Mutating a minibinder against ribosome maturation factor RimM

An exposed phenylalanine lay on a strand in the middle of the binding site, surrounded by other nonpolar side chains and by loops offering hydrogen-bond partners. It belonged to the target, ribosome maturation factor RimM from the Bacteroidota/Chlorobiota group.

Target sequence: MEFLFLGTIVGTKGLNGTLKVEPETNVSIKENAIVKIGFSLRYSEEYTIEKYKTTHSGYNHLKLVGINSIDEAKALIEKGVFVHEKFVEDIEKDDSYQILSDYEVIDASSNSRVGTCIGKVENPGNDLILVKTPKGEFFIPLVDMFVKFIDNKGKKIFVNLISGLLE

Starting minibinder, 74 residues: QPPEPKLSRREYKLLDRQASRALLKSDEAGDLTREQAEVLVGTIAIALAGLEAMGEFTAEEVAAKMREYRRVLQ

All structures and binding effects described here were computed, and however reasonable they seem, none was measured.

The binder's first helix crossed that phenylalanine, target Phe139, and ran toward the target's C-terminal loop. Its second helix reached from target Met145 and Phe146 to Pro124. Each step mutated the incumbent, the best design so far, and mutations were carried forward only when the variant replaced it.

Step 1. E56I/E61W replaced two binder glutamates, in a loop and the third helix, neither in steady contact with the target. The modelled interaction became much weaker. The new residues found no lasting partners either, and the binder shifted position. Exposed nonpolar groups or the lost charges may have been responsible, but the contacts offered no explanation.

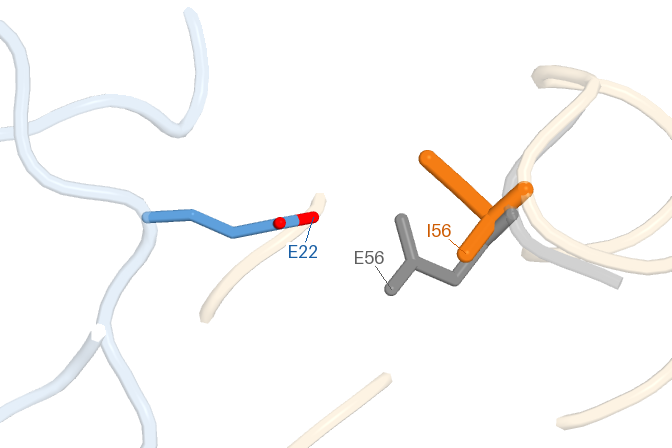
E56I with target Glu22, the old binder laid onto the new pose; in close-ups, old side chains are gray, new ones orange and target residues blue. Throughout, dashed lines are the polar contacts of just the one model drawn; the text follows the consensus of the predictions, so the two can differ.

Step 2. L15Y/E35R changed the binder's Leu15, which lay against target Leu128 and Phe139 from the first helix, and Glu35, which grazed target Met145 from the second. The pair greatly weakened the predicted interaction, and the variant could not be placed reliably. Tyrosine may have been too bulky or polar for the leucine's place, although the arginine could also have contributed.

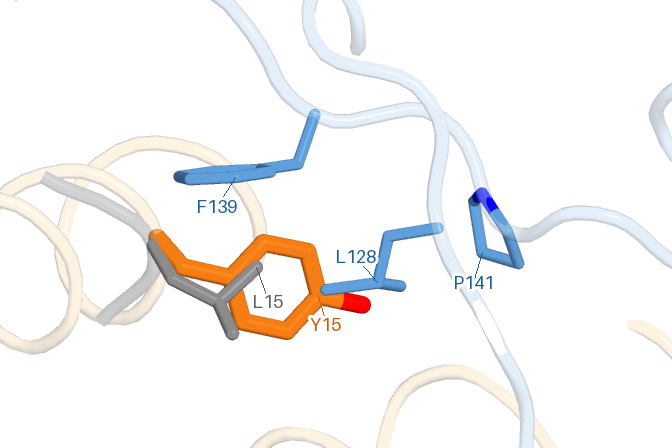
L15Y laid onto the earlier pose, with target Leu128, Phe139 and Pro141.

Step 3. L15V/K25S shortened the same leucine along with binder Lys25, which rested on target Ser163 and Gly164. A far weaker modelled interaction resulted, with no dependable binding geometry. Valine perhaps fell short of target Leu128 and Phe139, but its effect could not be separated from the loss of the lysine.

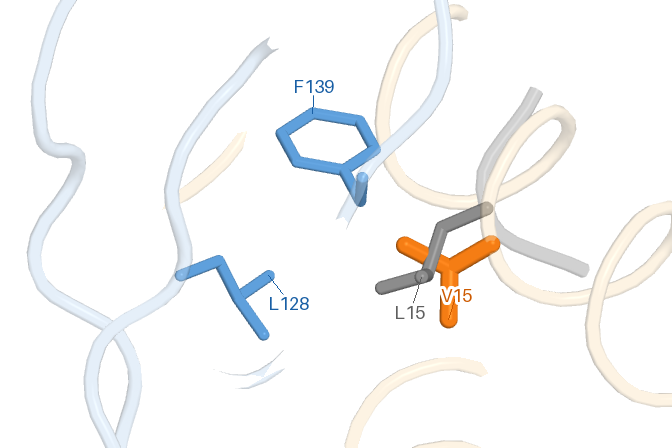
L15V beside target Leu128 and Phe139.

Step 4. S26G/I46V trimmed the binder's Ser26, which met target Ile162 and Ser163 late in the first helix, and Ile46, which met target Pro124 from the second. The modelled interaction grew stronger, and the variant became the incumbent. In a shifted pose, Val46 still touched the proline, Gly26 only brushed target Ser163, and binder Asp31 lost its packing against target Ile162. These contacts did not account for the gain.

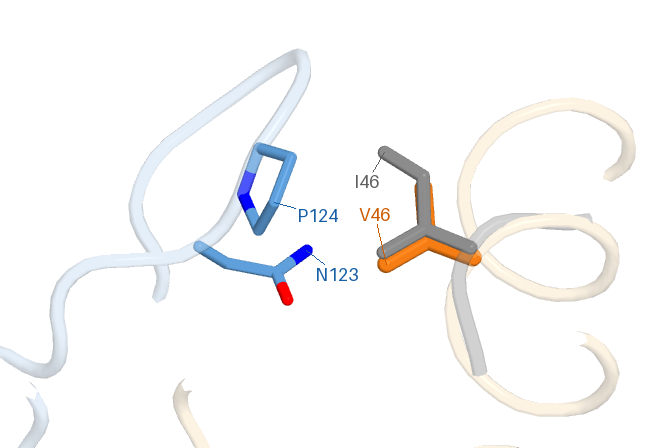
I46V with target Asn123 and Pro124, the old binder laid onto the new pose.

Step 5. R21H exchanged a first-helix arginine that leaned on target Glu167. Predicted binding was essentially unchanged, so the incumbent stayed. The histidine hydrogen-bonded to that glutamate and touched target Gly164, apparently a fair trade for the arginine's contact.

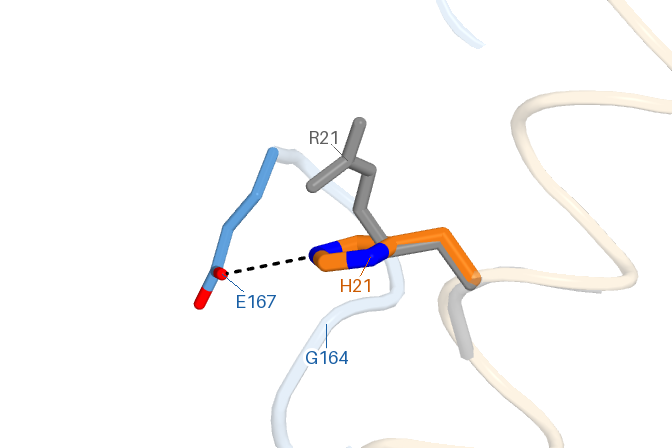
R21H with target Gly164 and Glu167, the old binder laid onto the new pose.

Step 6. D16L/G26S/V46I reversed both mutations of step 4, near target Ser163 and Pro124, and replaced binder Asp16, a first-helix residue with no steady partner. The modelled interaction held level, and the variant was set aside. Binder Ser26 and Ile46 resumed their original contacts, while Leu16 made none. Unless the leucine compensated indirectly, the advantage of the smaller residues was less secure than it had seemed.

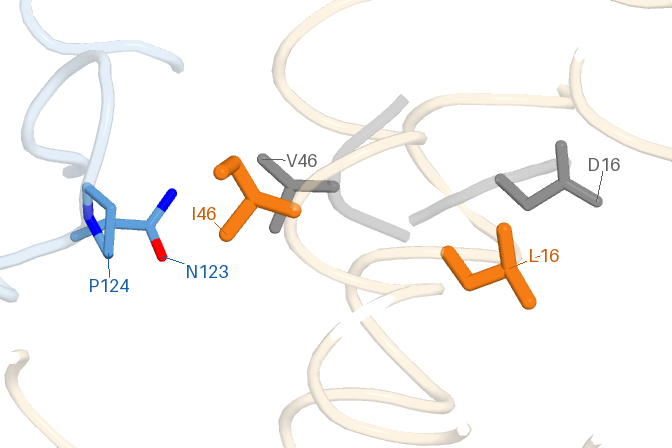
V46I and D16L, with target Asn123 and Pro124.

Step 7. L7V/S8M/D31Y altered three binder loop residues: Leu7 touched target Val121, Ser8 had no stable contact, and Asp31 hydrogen-bonded to the side chain and backbone of target Ser163. The predicted interaction weakened sharply, leaving the binder's position uncertain. A shorter reach at position 7 or crowding at position 31 was plausible, but no mutation was isolated.

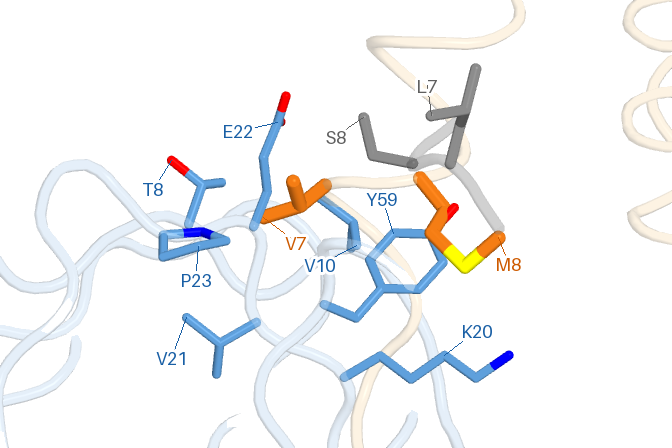
L7V and S8M laid onto the earlier pose, with target residues including Val10, Val21 and Tyr59.

Step 8. E35I replaced the second-helix glutamate that skimmed target Met145. The modelled interaction got weaker. Isoleucine packed against the methionine, but neighbouring binder Gln36 lost its hydrogen bond to that residue's backbone. Whether this loss caused the decline was unclear; the added nonpolar contact evidently brought no net benefit.

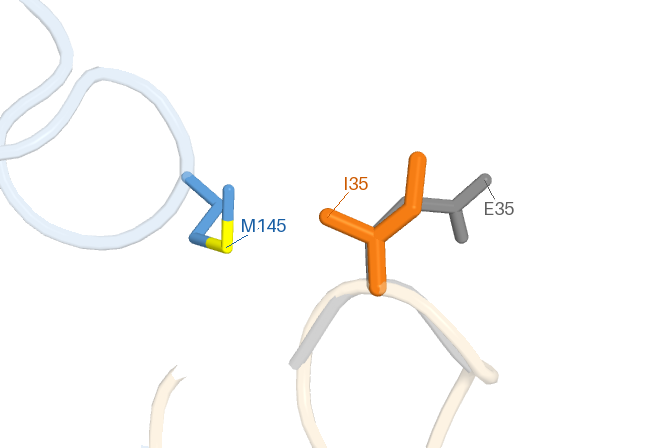
E35I with target Met145, the old binder laid onto the new pose.

Step 9. S8W/Q18M/A22Y changed the binder's unengaged Ser8 and two first-helix residues. Gln18 lay on target Phe138 and Phe139 and hydrogen-bonded to the target backbone at Phe139 and Leu165, while Ala22 touched that leucine. Computed binding was far weaker, and no trustworthy pose emerged. Methionine lacked the amide for those bonds, and tyrosine probably overfilled the alanine's space; either could have mattered.

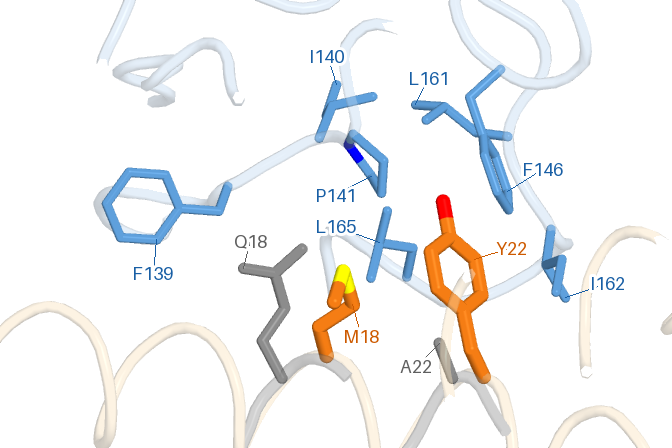
A22Y and Q18M among target residues including Phe139, Pro141 and Leu165.

Step 10. S8Y/Y12G/L40K mutated binder Ser8 again, with Tyr12, which lightly touched target Asn123, and Leu40, which sat against target Phe146. Together they made the modelled interaction much weaker, and the placement became unreliable. Likely causes included a charge against the aromatic ring and a glycine destabilizing the first helix.

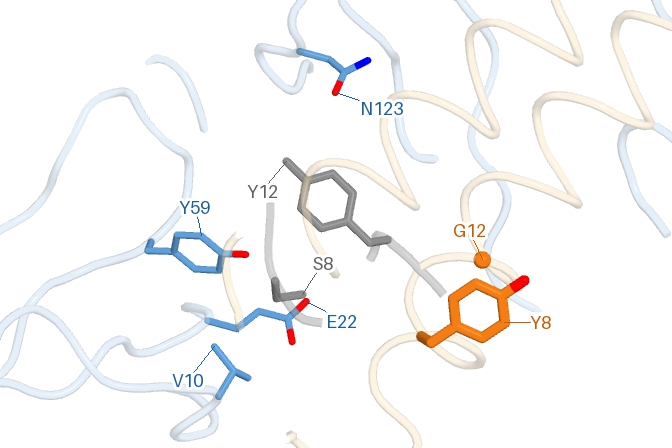
S8Y and Y12G laid onto the earlier pose, with target Val10, Glu22, Tyr59 and Asn123.

Step 11. A29E/D31H changed two binder neighbours of target Ser163: Ala29 grazed it and Asp31 hydrogen-bonded to it. The predicted interaction was about as strong as before, and the incumbent remained. Glu29 stayed peripheral and His31 made no steady contact, but binder Lys25 gained a hydrogen bond to the serine. The aspartate's bonds thus appeared replaceable. Binder Gln36 also lost its backbone bond, this time without net cost.

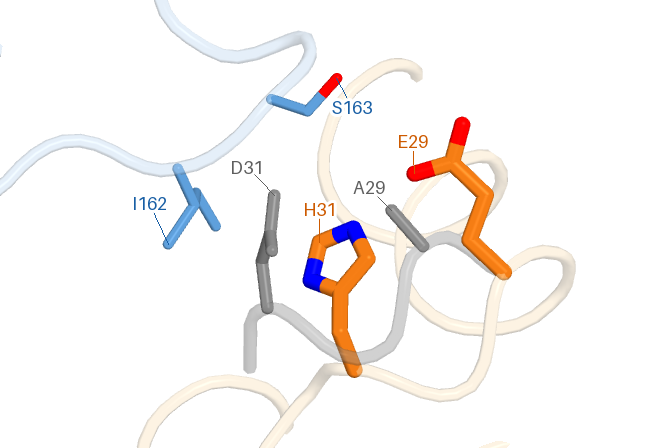
D31H and A29E beside target Ile162 and Ser163.

Step 12. Q18N removed one methylene from the glutamine that lay on target Phe138 and Phe139 and bonded to the target backbone. This strengthened the modelled interaction and gave a new incumbent. Asn18 kept the packing on target Phe138 and the bond to Phe139, giving up the one to Leu165. Binder Arg21 and Gly26 gained hydrogen bonds to the target backbone at Glu167 and Ser163, respectively. The shorter amide probably let the helix settle better against the C-terminal loop.

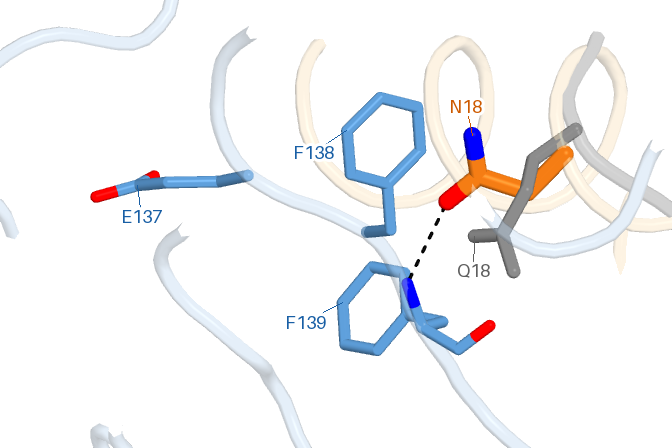
Q18N with target Glu137, Phe138 and Phe139, the old binder laid onto the new pose.

Step 13. A22G/E35R/V39A altered the binder's Ala22, on target Leu165; Glu35, now resting on target Met145; and Val39, nestled among target Pro141, Val143, Met145 and Phe146. The modelled interaction fell off steeply, with no convincing pose. Alanine may have left that hydrophobic hollow underfilled, though the helix glycine and the arginine, also present in step 2, were suspects too.

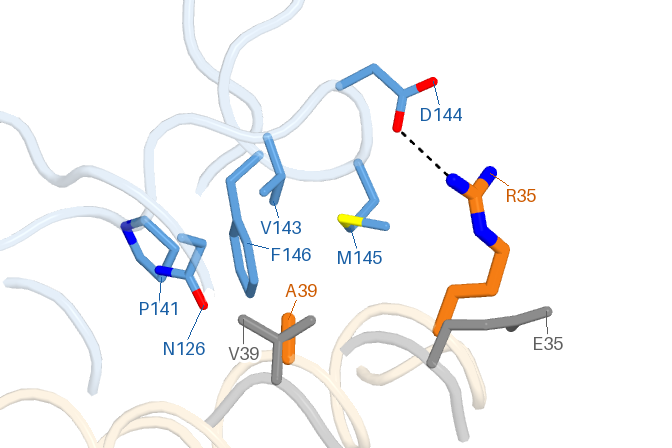
V39A and E35R with target residues including Pro141, Val143, Met145 and Phe146.

Step 14. E11K/L32I/G50I reversed the charge of binder Glu11, which touched target Phe139 and hydrogen-bonded to Tyr97. It also changed the binder's loop residue Leu32, just within reach of target Ile162, and Gly50, unengaged in the second helix. The predicted interaction became stronger, and all three entered the incumbent. Lys11 stayed on target Phe139 and formed a salt bridge with Glu137, Ile32 packed against target Ile162, and Ile50 found no partner. Binder Pro3 and Leu7 also gained contacts. Charge pairing and closer packing may both have helped.

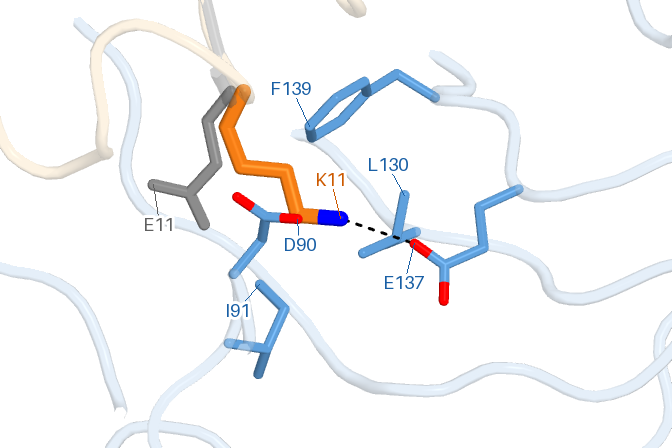
E11K with target residues including Glu137 and Phe139, the old binder laid onto the new pose.

Step 15. L15K replaced only the binder leucine lying on target Leu128 and Phe139. The modelled interaction was much weaker for it. Lysine kept both contacts and hydrogen-bonded to target Asn123, but binder Lys11 left the phenylalanine and binder Thr43 lost its bond to target Asn126. Bringing a charge onto this nonpolar patch probably cost more than the new bond repaid.

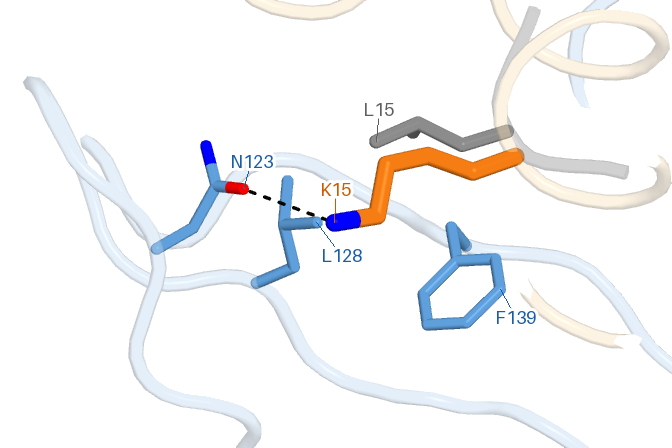
L15K beside target Asn123, Leu128 and Phe139.

Step 16. P3A/K11L removed the binder's loop proline on target Pro124 and the lysine paired with target Glu137. Little changed in predicted strength, and the incumbent was kept. Ala3 lost contact, whereas Leu11 lay against target Asp90, Ile91 and Phe139. Binder Arg10 took over the salt bridge, which may have compensated.

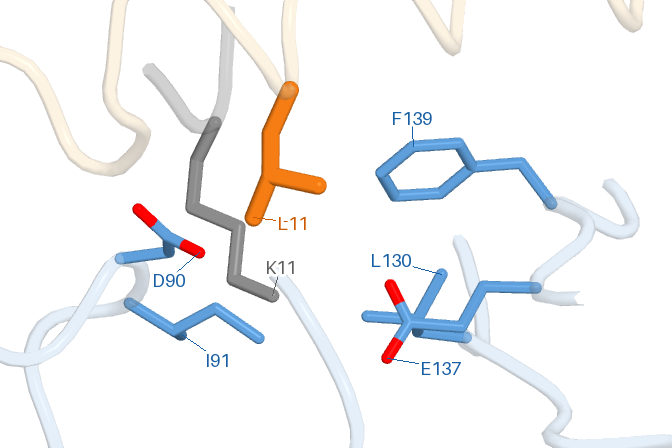
K11L with target Asp90, Ile91, Leu130, Glu137 and Phe139.

Step 17. R21H/E35V changed binder Arg21, which touched target Glu167 and bonded to its backbone, and Glu35, at the edge of target Met145. The modelled interaction was neither clearly stronger nor weaker, and the incumbent stood. His21 met target Gly164 and Glu167, and Val35 packed on the methionine. As in step 8, a nonpolar residue there seemed to offer no advantage.

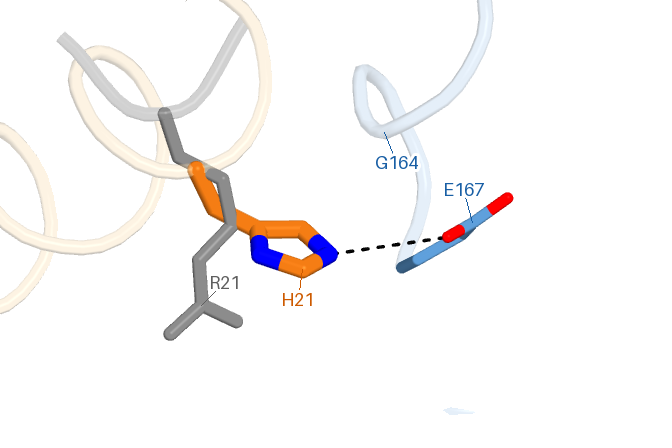
R21H beside target Gly164 and Glu167.

The best design was that of step 14, carrying E11K/Q18N/S26G/L32I/I46V/G50I. Its interface was confidently predicted, and its modelled interaction was far stronger than the starting design's.

Final sequence: QPPEPKLSRRKYKLLDRNASRALLKGDEAGDITREQAEVLVGTIAVALAILEAMGEFTAEEVAAKMREYRRVLQ

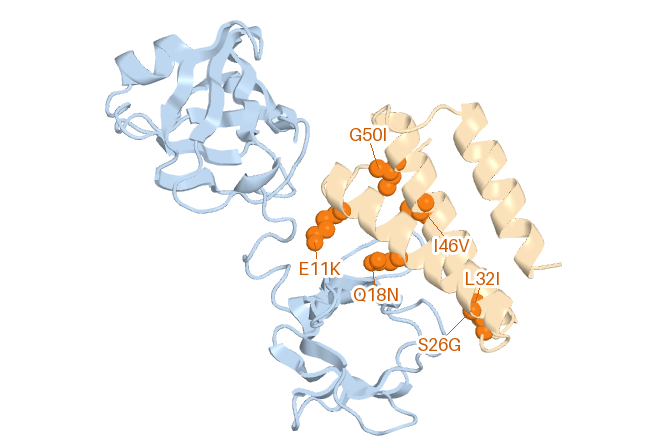
The final complex, with the target pale blue, the binder pale orange and side chains that differ from the start as orange spheres.

The predictions favored a binder that covered two nonpolar patches with medium-sized aliphatic side chains: Leu7, Leu14 and Leu15 around target Phe139, and Val39 and Leu40 around target Phe146. The clearest single gain came from a short amide at binder position 18, bonded to the backbone of target Phe139. Position 11 accepted lysine or leucine, in each case with a basic binder residue paired to target Glu137. Small residues at binder positions 22 and 26 lay against the C-terminal loop, while positions 21 and 31 tolerated histidine.

The predictions disfavored lysine at binder position 15 and isoleucine at 35. Less certainly, because the mutations came in groups, they argued against resizing the binder's Leu15 or Ala22, shrinking Val39, placing arginine at 35 or lysine at 40, and swapping the glutamates at 56 and 61 for large nonpolar residues.